The target is a DUF4224 domain-containing protein from Solimonas.

Target sequence: MFLTDEEIESLTRKKQHAAQARALDAIGLKYAMRGDGSLVVLHSAVEALLNPDTKRKPKPAIPEPNWDAIR

Starting antibody Fv, numbered sequentially along each chain: VH: QVQLQESGPGLVKPSETLSVTCTVSGGSVISLYYEWGWIRQPPGKGLEWIGSILGGELVDYNPSLKSRVTISVDTSKNQFSLKLSSVTAADTAVYYCARYPLVWKGGGADEDHDYEEHWGQGTLVTVSS VL: DIQMTQSPSTLSASVGDSVTITCRASQSISSNLAWYQQKPGKAPKLLIYKASNLESGVPSRFSGSGSGTEFTLTISSLQPDDFATYYCQQEHKLPYTFGQGTKLEIK

A model of the two together, with the target as the first chain:
Amino acid sequence: MFLTDEEIESLTRKKQHAAQARALDAIGLKYAMRGDGSLVVLHSAVEALLNPDTKRKPKPAIPEPNWDAIR
Amino acid sequence: QVQLQESGPGLVKPSETLSVTCTVSGGSVISLYYEWGWIRQPPGKGLEWIGSILGGELVDYNPSLKSRVTISVDTSKNQFSLKLSSVTAADTAVYYCARYPLVWKGGGADEDHDYEEHWGQGTLVTVSS
Amino acid sequence: DIQMTQSPSTLSASVGDSVTITCRASQSISSNLAWYQQKPGKAPKLLIYKASNLESGVPSRFSGSGSGTEFTLTISSLQPDDFATYYCQQEHKLPYTFGQGTKLEIK
């Protein structure tokens, strides 16, 4: 379901979490940040980015968090 | 409205495995919008974070407990559980489960969801001969 | 592990007073600090997240400030319901450690 730390490093070509987050932002990939700064990336998000189905039924997007409520 | 309820054995013998279960209602334990955590508090003492699980799969553990702790999900019962092996009297505590909102970045259509942190009421587990 | 040290350990005050509780981190945690309230026999309740943000439903007389290594929780115009034990928790780096607590007692 989730990319491993090694897969995230390979995808972003960065070792530091902040640099990884900036790389994911730049390519438009959705991700979450855990409390320790580590990232959560779905395999399905990477697959959708690399192989967009132009005739697909839209998947529900992961909701944007309430910035004031989220840690 | 999400609710969390711990259930545990009350009493565990030293060297055995402590097991506590959190039953979740009003939400899915495998929701990607939340992490599900365990925290404990020895009687009259402070709080210690034990670990968390996301999506029934991705775990984080307190390094001090990592060799003895397992957190898992039972999707069919909408529960997540804590197992702590080789217990001693030092493991006597009130055990709490909690739901933490997870921060996602990137856009799309939102679904309604609760961004509040929720805790169960706690269950005391005593380790005694 | 990041150690969190609260002061004072016990604080006596009267209804209507304003009080300040301090939490110090052994290393920088940026603004990744939460404040909890706990009453006897009850679970902790989140008051403040990310050092200064009020959780939903928490009265505005609670406020938090600080960054780096030093943080404060201020409770203005104390109410009877505010007499409890308060904990800080860092959420910057695993494990997410708590302070030892500050017991706020009625004078």

All structures and binding effects described here are predicted by computation rather than measured.

VH Lys105→Tyr/VL Glu91→Gln, in CDR-H3 and CDR-L3, is predicted to strengthen binding. Tyr105 keeps the backbone hydrogen bond and packing with target Tyr31 but loses target Trp67. Salt bridges to target Arg71 disappear, as does that between VH Glu35 and target Arg34, so the contacts do not explain the gain. This mutant replaces the starting Fv as the reference.

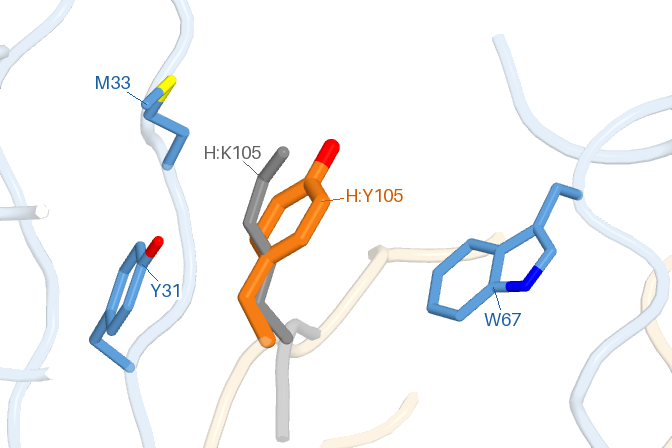
VH Lys105→Tyr beside target Tyr31, Met33 and Trp67, with the old side chain gray, the new one orange and target residues blue. Dashes in these pictures mark polar contacts in a single prediction; the text counts only contacts that most of the models share.

With VH Glu116→Asp/VL Gln91→Glu, predicted affinity decreases. The pose shifts, and the restored VL Glu91 fails to recover its salt bridge with target Arg71. VH residue 116 has no persistent contact in either form, while VH Leu58 loses its packing against target Arg34. The reference stands.

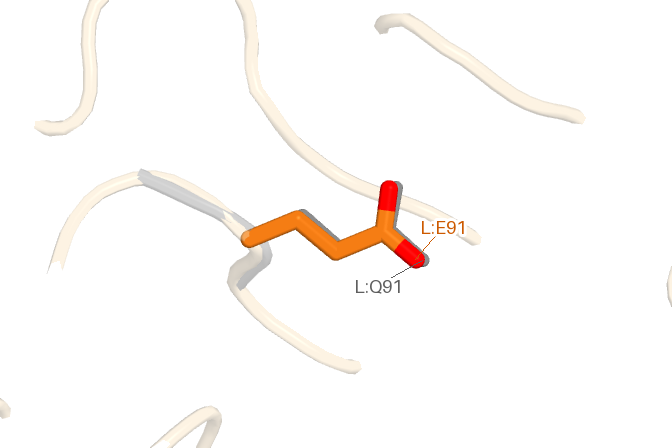
VL Gln91→Glu in superposition, with no target residue near enough to draw.

VH Tyr100→Ser/Leu102→Met/Asp112→Ile, all in CDR-H3, leaves predicted affinity about the same and is not adopted. Ser100 gives up the tyrosine's contact with target Arg71, and Met102 only grazes target Ala32, where leucine packed. Residue 112 stays clear of the target. The lost contacts appear to contribute little.

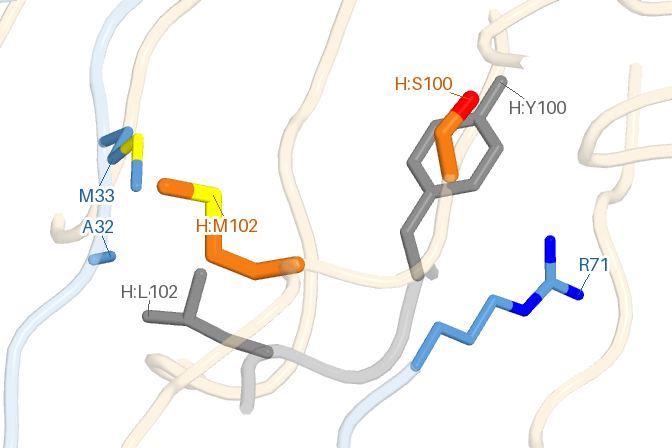
VH Leu102→Met/Tyr100→Ser with target Ala32, Met33 and Arg71.

VH Leu32→Val/Glu117→Asp is computed to be roughly neutral, and the reference is kept. In a shifted pose, the shorter Val32 of CDR-H1 loses target Met1 but retains Phe2 and Leu42, suggesting that this hydrophobic patch tolerates a smaller aliphatic group. Neither acid at VH 117 makes a lasting contact.

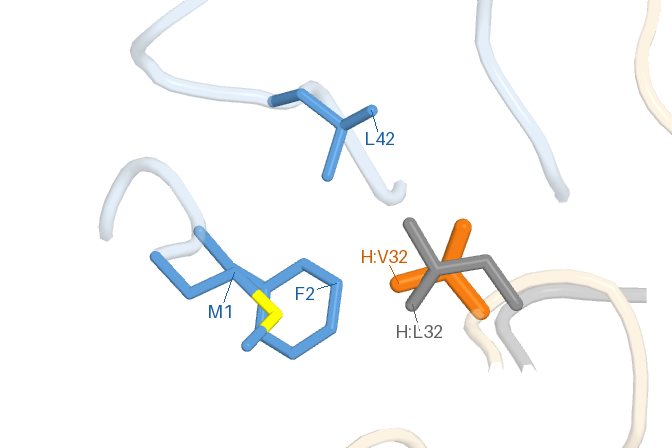
VH Leu32→Val with target Met1, Phe2 and Leu42.

The VH Glu57→Thr/Gly106→Phe/VL Leu94→Ala/Tyr96→Ser mutant is less likely to bind, by the model, and is dropped. Phe106 adds packing against target Asp25, Gly28 and Tyr31, but Thr57 largely leaves target Phe2, and both smaller VL residues lose target Gly35. As the pose moves, VH Glu35 replaces VH Asp60 as the partner of target Arg34, and VH Leu58 leaves target Val40. These losses may outweigh the new aromatic contact.

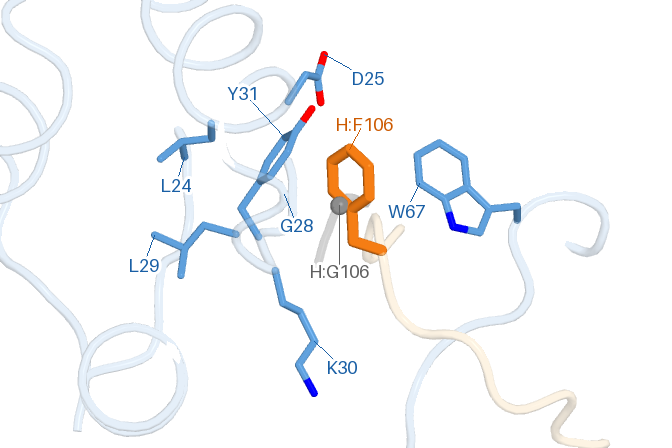
VH Gly106→Phe among target residues including Asp25, Gly28 and Tyr31.

VH Leu54→Phe/Tyr100→His/VL Leu94→Phe is computed to be unfavorable and is discarded. In CDR-H2, Phe54 reaches target Phe2 as well as Val40, and VL Phe94 adds a backbone hydrogen bond with target Gly35. His100 loses target Arg71, but that loss was tolerated with serine, so the contacts offer no clear explanation.

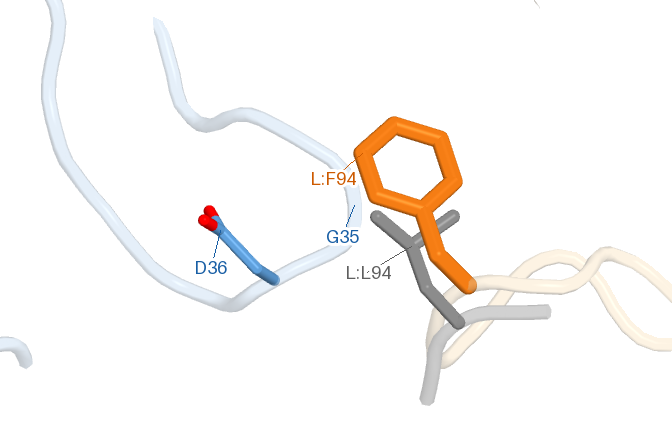
VL Leu94→Phe with target Gly35 and Asp36.

VH Pro101→Ala/Tyr105→Ile is predicted to weaken binding, leaving the reference in place. Ile105 preserves the backbone bond and packing with target Tyr31, and Pro101 had only brushed target Arg71. The shifted pose even gains contacts at target Phe2 and Gly35. Removing the rigid proline or the aromatic ring may alter how CDR-H3 sits.

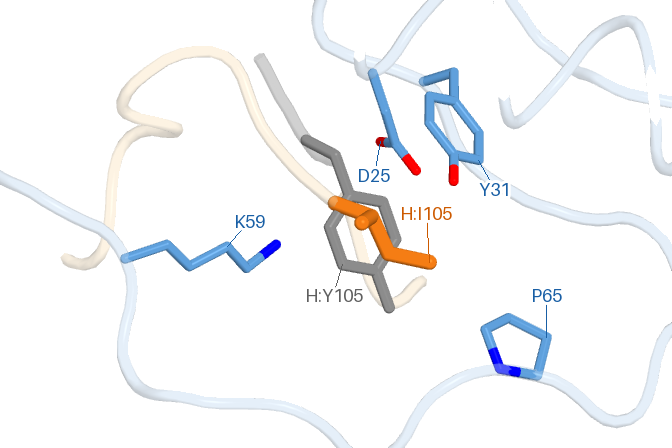
VH Tyr105→Ile in superposition, with target Asp25, Tyr31, Lys59 and Pro65.

For VH Leu32→Ile/Gly106→Ser/VL Leu94→Val, predicted affinity increases, and the mutant becomes the reference. In an altered pose, Ile32 covers target Phe2 and Leu42 but not Met1, and Ser106 lacks the glycine's marginal contacts. VL Val94 keeps its packing with target Gly35 and Asp36 and gains a backbone hydrogen bond to Gly35. That bond also appeared in unfavorable mutants, so it is unlikely to be the whole explanation.

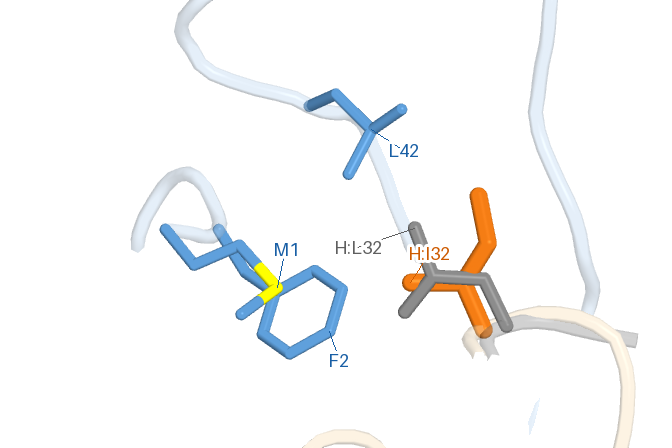
VH Leu32→Ile with target Met1, Phe2 and Leu42.

VH Tyr33→Trp/Leu54→Ile/Leu58→Tyr/Tyr105→Ser is computed to be strongly unfavorable and is rejected. The model cannot place this mutant reliably. In the reference, Tyr33 skims target Lys30, the leucines together cover target Phe2, Arg34 and Val40, and Tyr105 lies against target Tyr31. Reshaping several packing surfaces at once may spoil the fit.

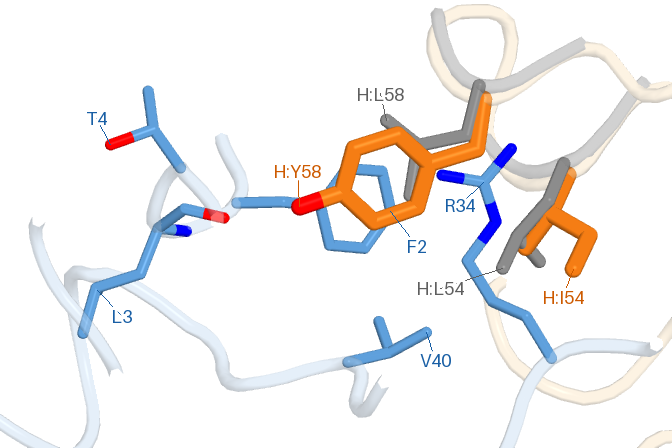
VH Leu58→Tyr/Leu54→Ile overlaid on the reference pose, near target Phe2, Arg34 and Val40.

Predicted affinity decreases sharply with VH Gly55→Thr/VL Val94→Tyr/Tyr96→Ile, which is set aside. Thr55 packs against target Phe2, and VL Tyr94 hydrogen-bonds to target Arg34, but both VL positions lose target Gly35. The pose shifts and VH Val59 loses its backbone bond to Arg34. A renewed salt bridge from VH Glu35 apparently cannot offset the poorer fit around this target loop.

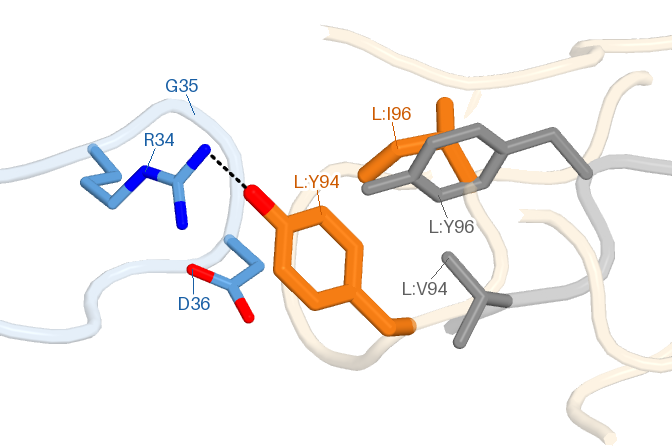
VL Val94→Tyr/Tyr96→Ile with target Arg34, Gly35 and Asp36.

VH Ile32→Glu/Gly55→Phe/Trp104→Met is predicted to weaken binding greatly and is not retained. Glu32 brings a charge to a hydrophobic patch and loses target Phe2. Met104 keeps target Lys30 to Ala32 but, unlike the broad indole, misses Val40 and Leu42. Phe55 covers these vacated residues in a shifted pose, seemingly without compensating, while VH Leu54 loses target Val40.

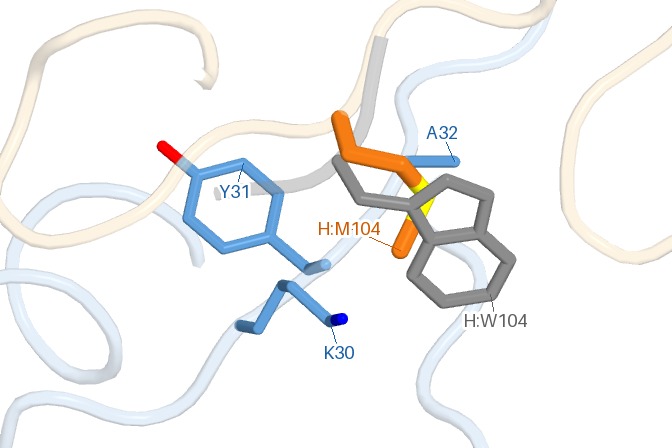
VH Trp104→Met in superposition, with target Lys30, Tyr31 and Ala32.

The model finds VH Leu58→Val/Trp104→Val far less likely to bind, so the reference holds. Val58 no longer reaches target Phe2, Arg34 or Val40, and Val104 retains only target Lys30 and Ala32. The pose changes, costing VH Glu57 its contact with Phe2 and VH Val59 its bond to Arg34. Together, the valines are probably too small to fill this surface.

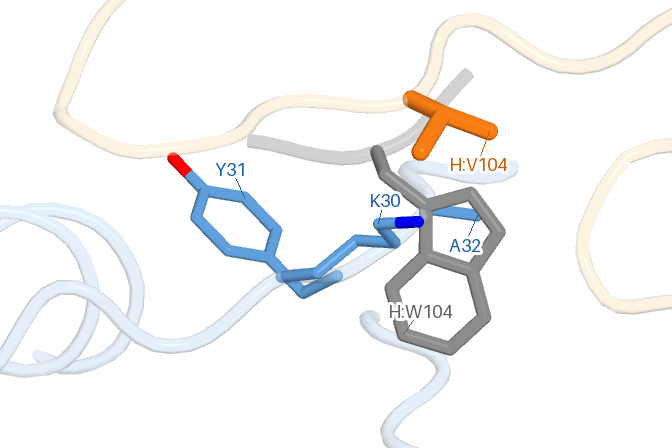
VH Trp104→Val in superposition, with target Lys30, Tyr31 and Ala32.

VH Val59→Thr/Tyr100→Lys/Val103→Glu/Glu116→Lys is computed to be favorable and becomes the reference. Thr59 preserves the backbone bond to target Arg34, residue 103 remains marginal to target Tyr31 through Met33, and residues 100 and 116 still make no lasting contact. The effect may be indirect: in the shifted pose, VH Ser106 hydrogen-bonds to target Asp25, and VH Tyr105 also packs against target Met33 and Pro65.

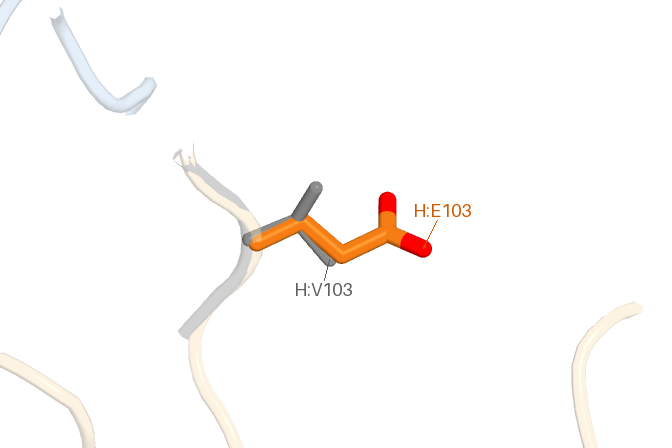
VH Val103→Glu in superposition, with no target residue close enough to show.

VH Leu102→Asp/Glu103→Met/Ser106→Arg/VL Val94→Ile causes a large decrease in predicted affinity and is not carried forward. No reliable pose emerges. Asp102 puts a charge where leucine met target Ala32, and the bulky Arg106 replaces the serine bonded to target Asp25. Either could disturb CDR-H3, although the other substitutions may also contribute.

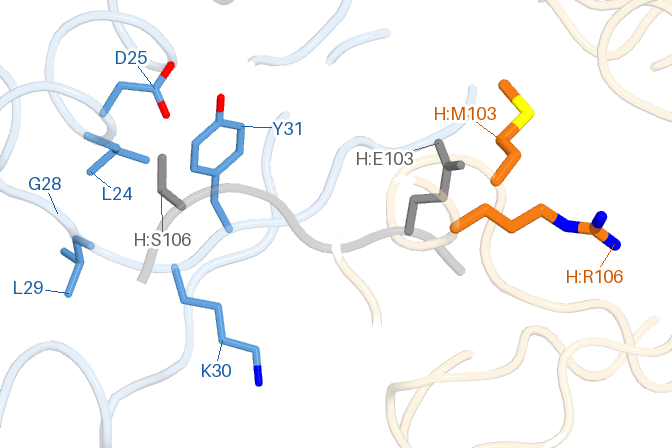
VH Ser106→Arg/Glu103→Met overlaid on the reference pose, near target Asp25, Lys30 and Tyr31.

VH Tyr105→Leu/Gly108→Val is predicted to weaken binding markedly, and the reference is unchanged. Leu105 keeps the backbone bond and packing with target Tyr31 but loses Met33 and Pro65 as the pose shifts. Val108 gains only a glancing contact with target Lys30 and may restrict a loop that glycine left flexible.

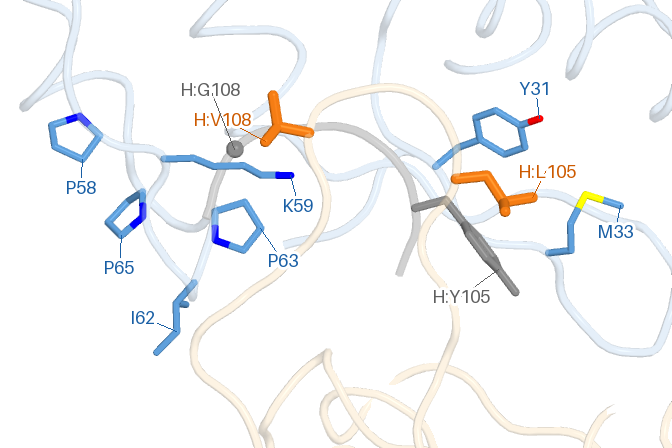
VH Tyr105→Leu/Gly108→Val with target residues including Tyr31, Met33 and Pro65.

The best design carries VH Ile32, Thr59, Lys100, Glu103, Tyr105, Ser106 and Lys116, with VL Gln91 and Val94. It has a confidently modelled interface and is predicted to bind far more strongly than the starting Fv.

Its sequence is: VH: QVQLQESGPGLVKPSETLSVTCTVSGGSVISIYYEWGWIRQPPGKGLEWIGSILGGELTDYNPSLKSRVTISVDTSKNQFSLKLSSVTAADTAVYYCARKPLEWYSGGADEDHDYKEHWGQGTLVTVSS VL: DIQMTQSPSTLSASVGDSVTITCRASQSISSNLAWYQQKPGKAPKLLIYKASNLESGVPSRFSGSGSGTEFTLTISSLQPDDFATYYCQQQHKVPYTFGQGTKLEIK

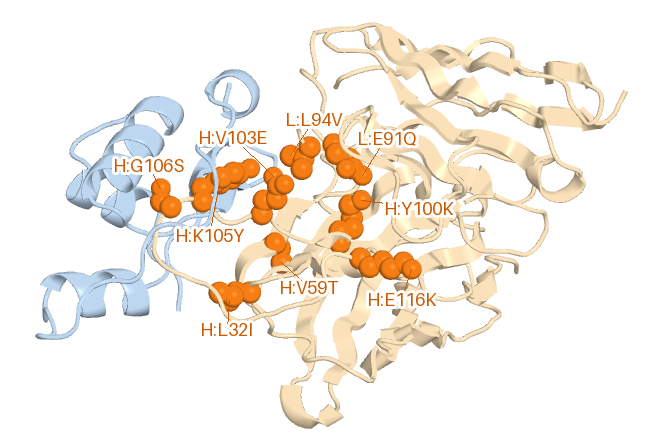
The final complex, with the target pale blue, the binder pale orange and side chains that differ from the start as orange spheres.

Although no substitution was tested alone, the predictions favor a hydrophobic center with polar anchors around it. Aliphatic residues at VH 32, 54 and 58 cover target Phe2, Val40 and Leu42, and the large VH Trp104 spans from target Lys30 through Ala32 to Val40 and Leu42. VH 105 bonds to target Tyr31 through its backbone, with tyrosine faring best. A small hydroxyl side chain at VH 106 meets target Asp25, and acids at VH 60 and 110 pair with target Arg34 and Lys30. The VH 59 backbone also holds Arg34, while compact VL Val94 and aromatic VL Tyr96 fit against target Gly35.

The predictions argue against shrinking VH 58 or 104, placing charge at VH 32 or 102, enlarging VH 55 or 106, and losing the ring at VH 105 or VL 96. Salt bridges to target Arg71 appear dispensable.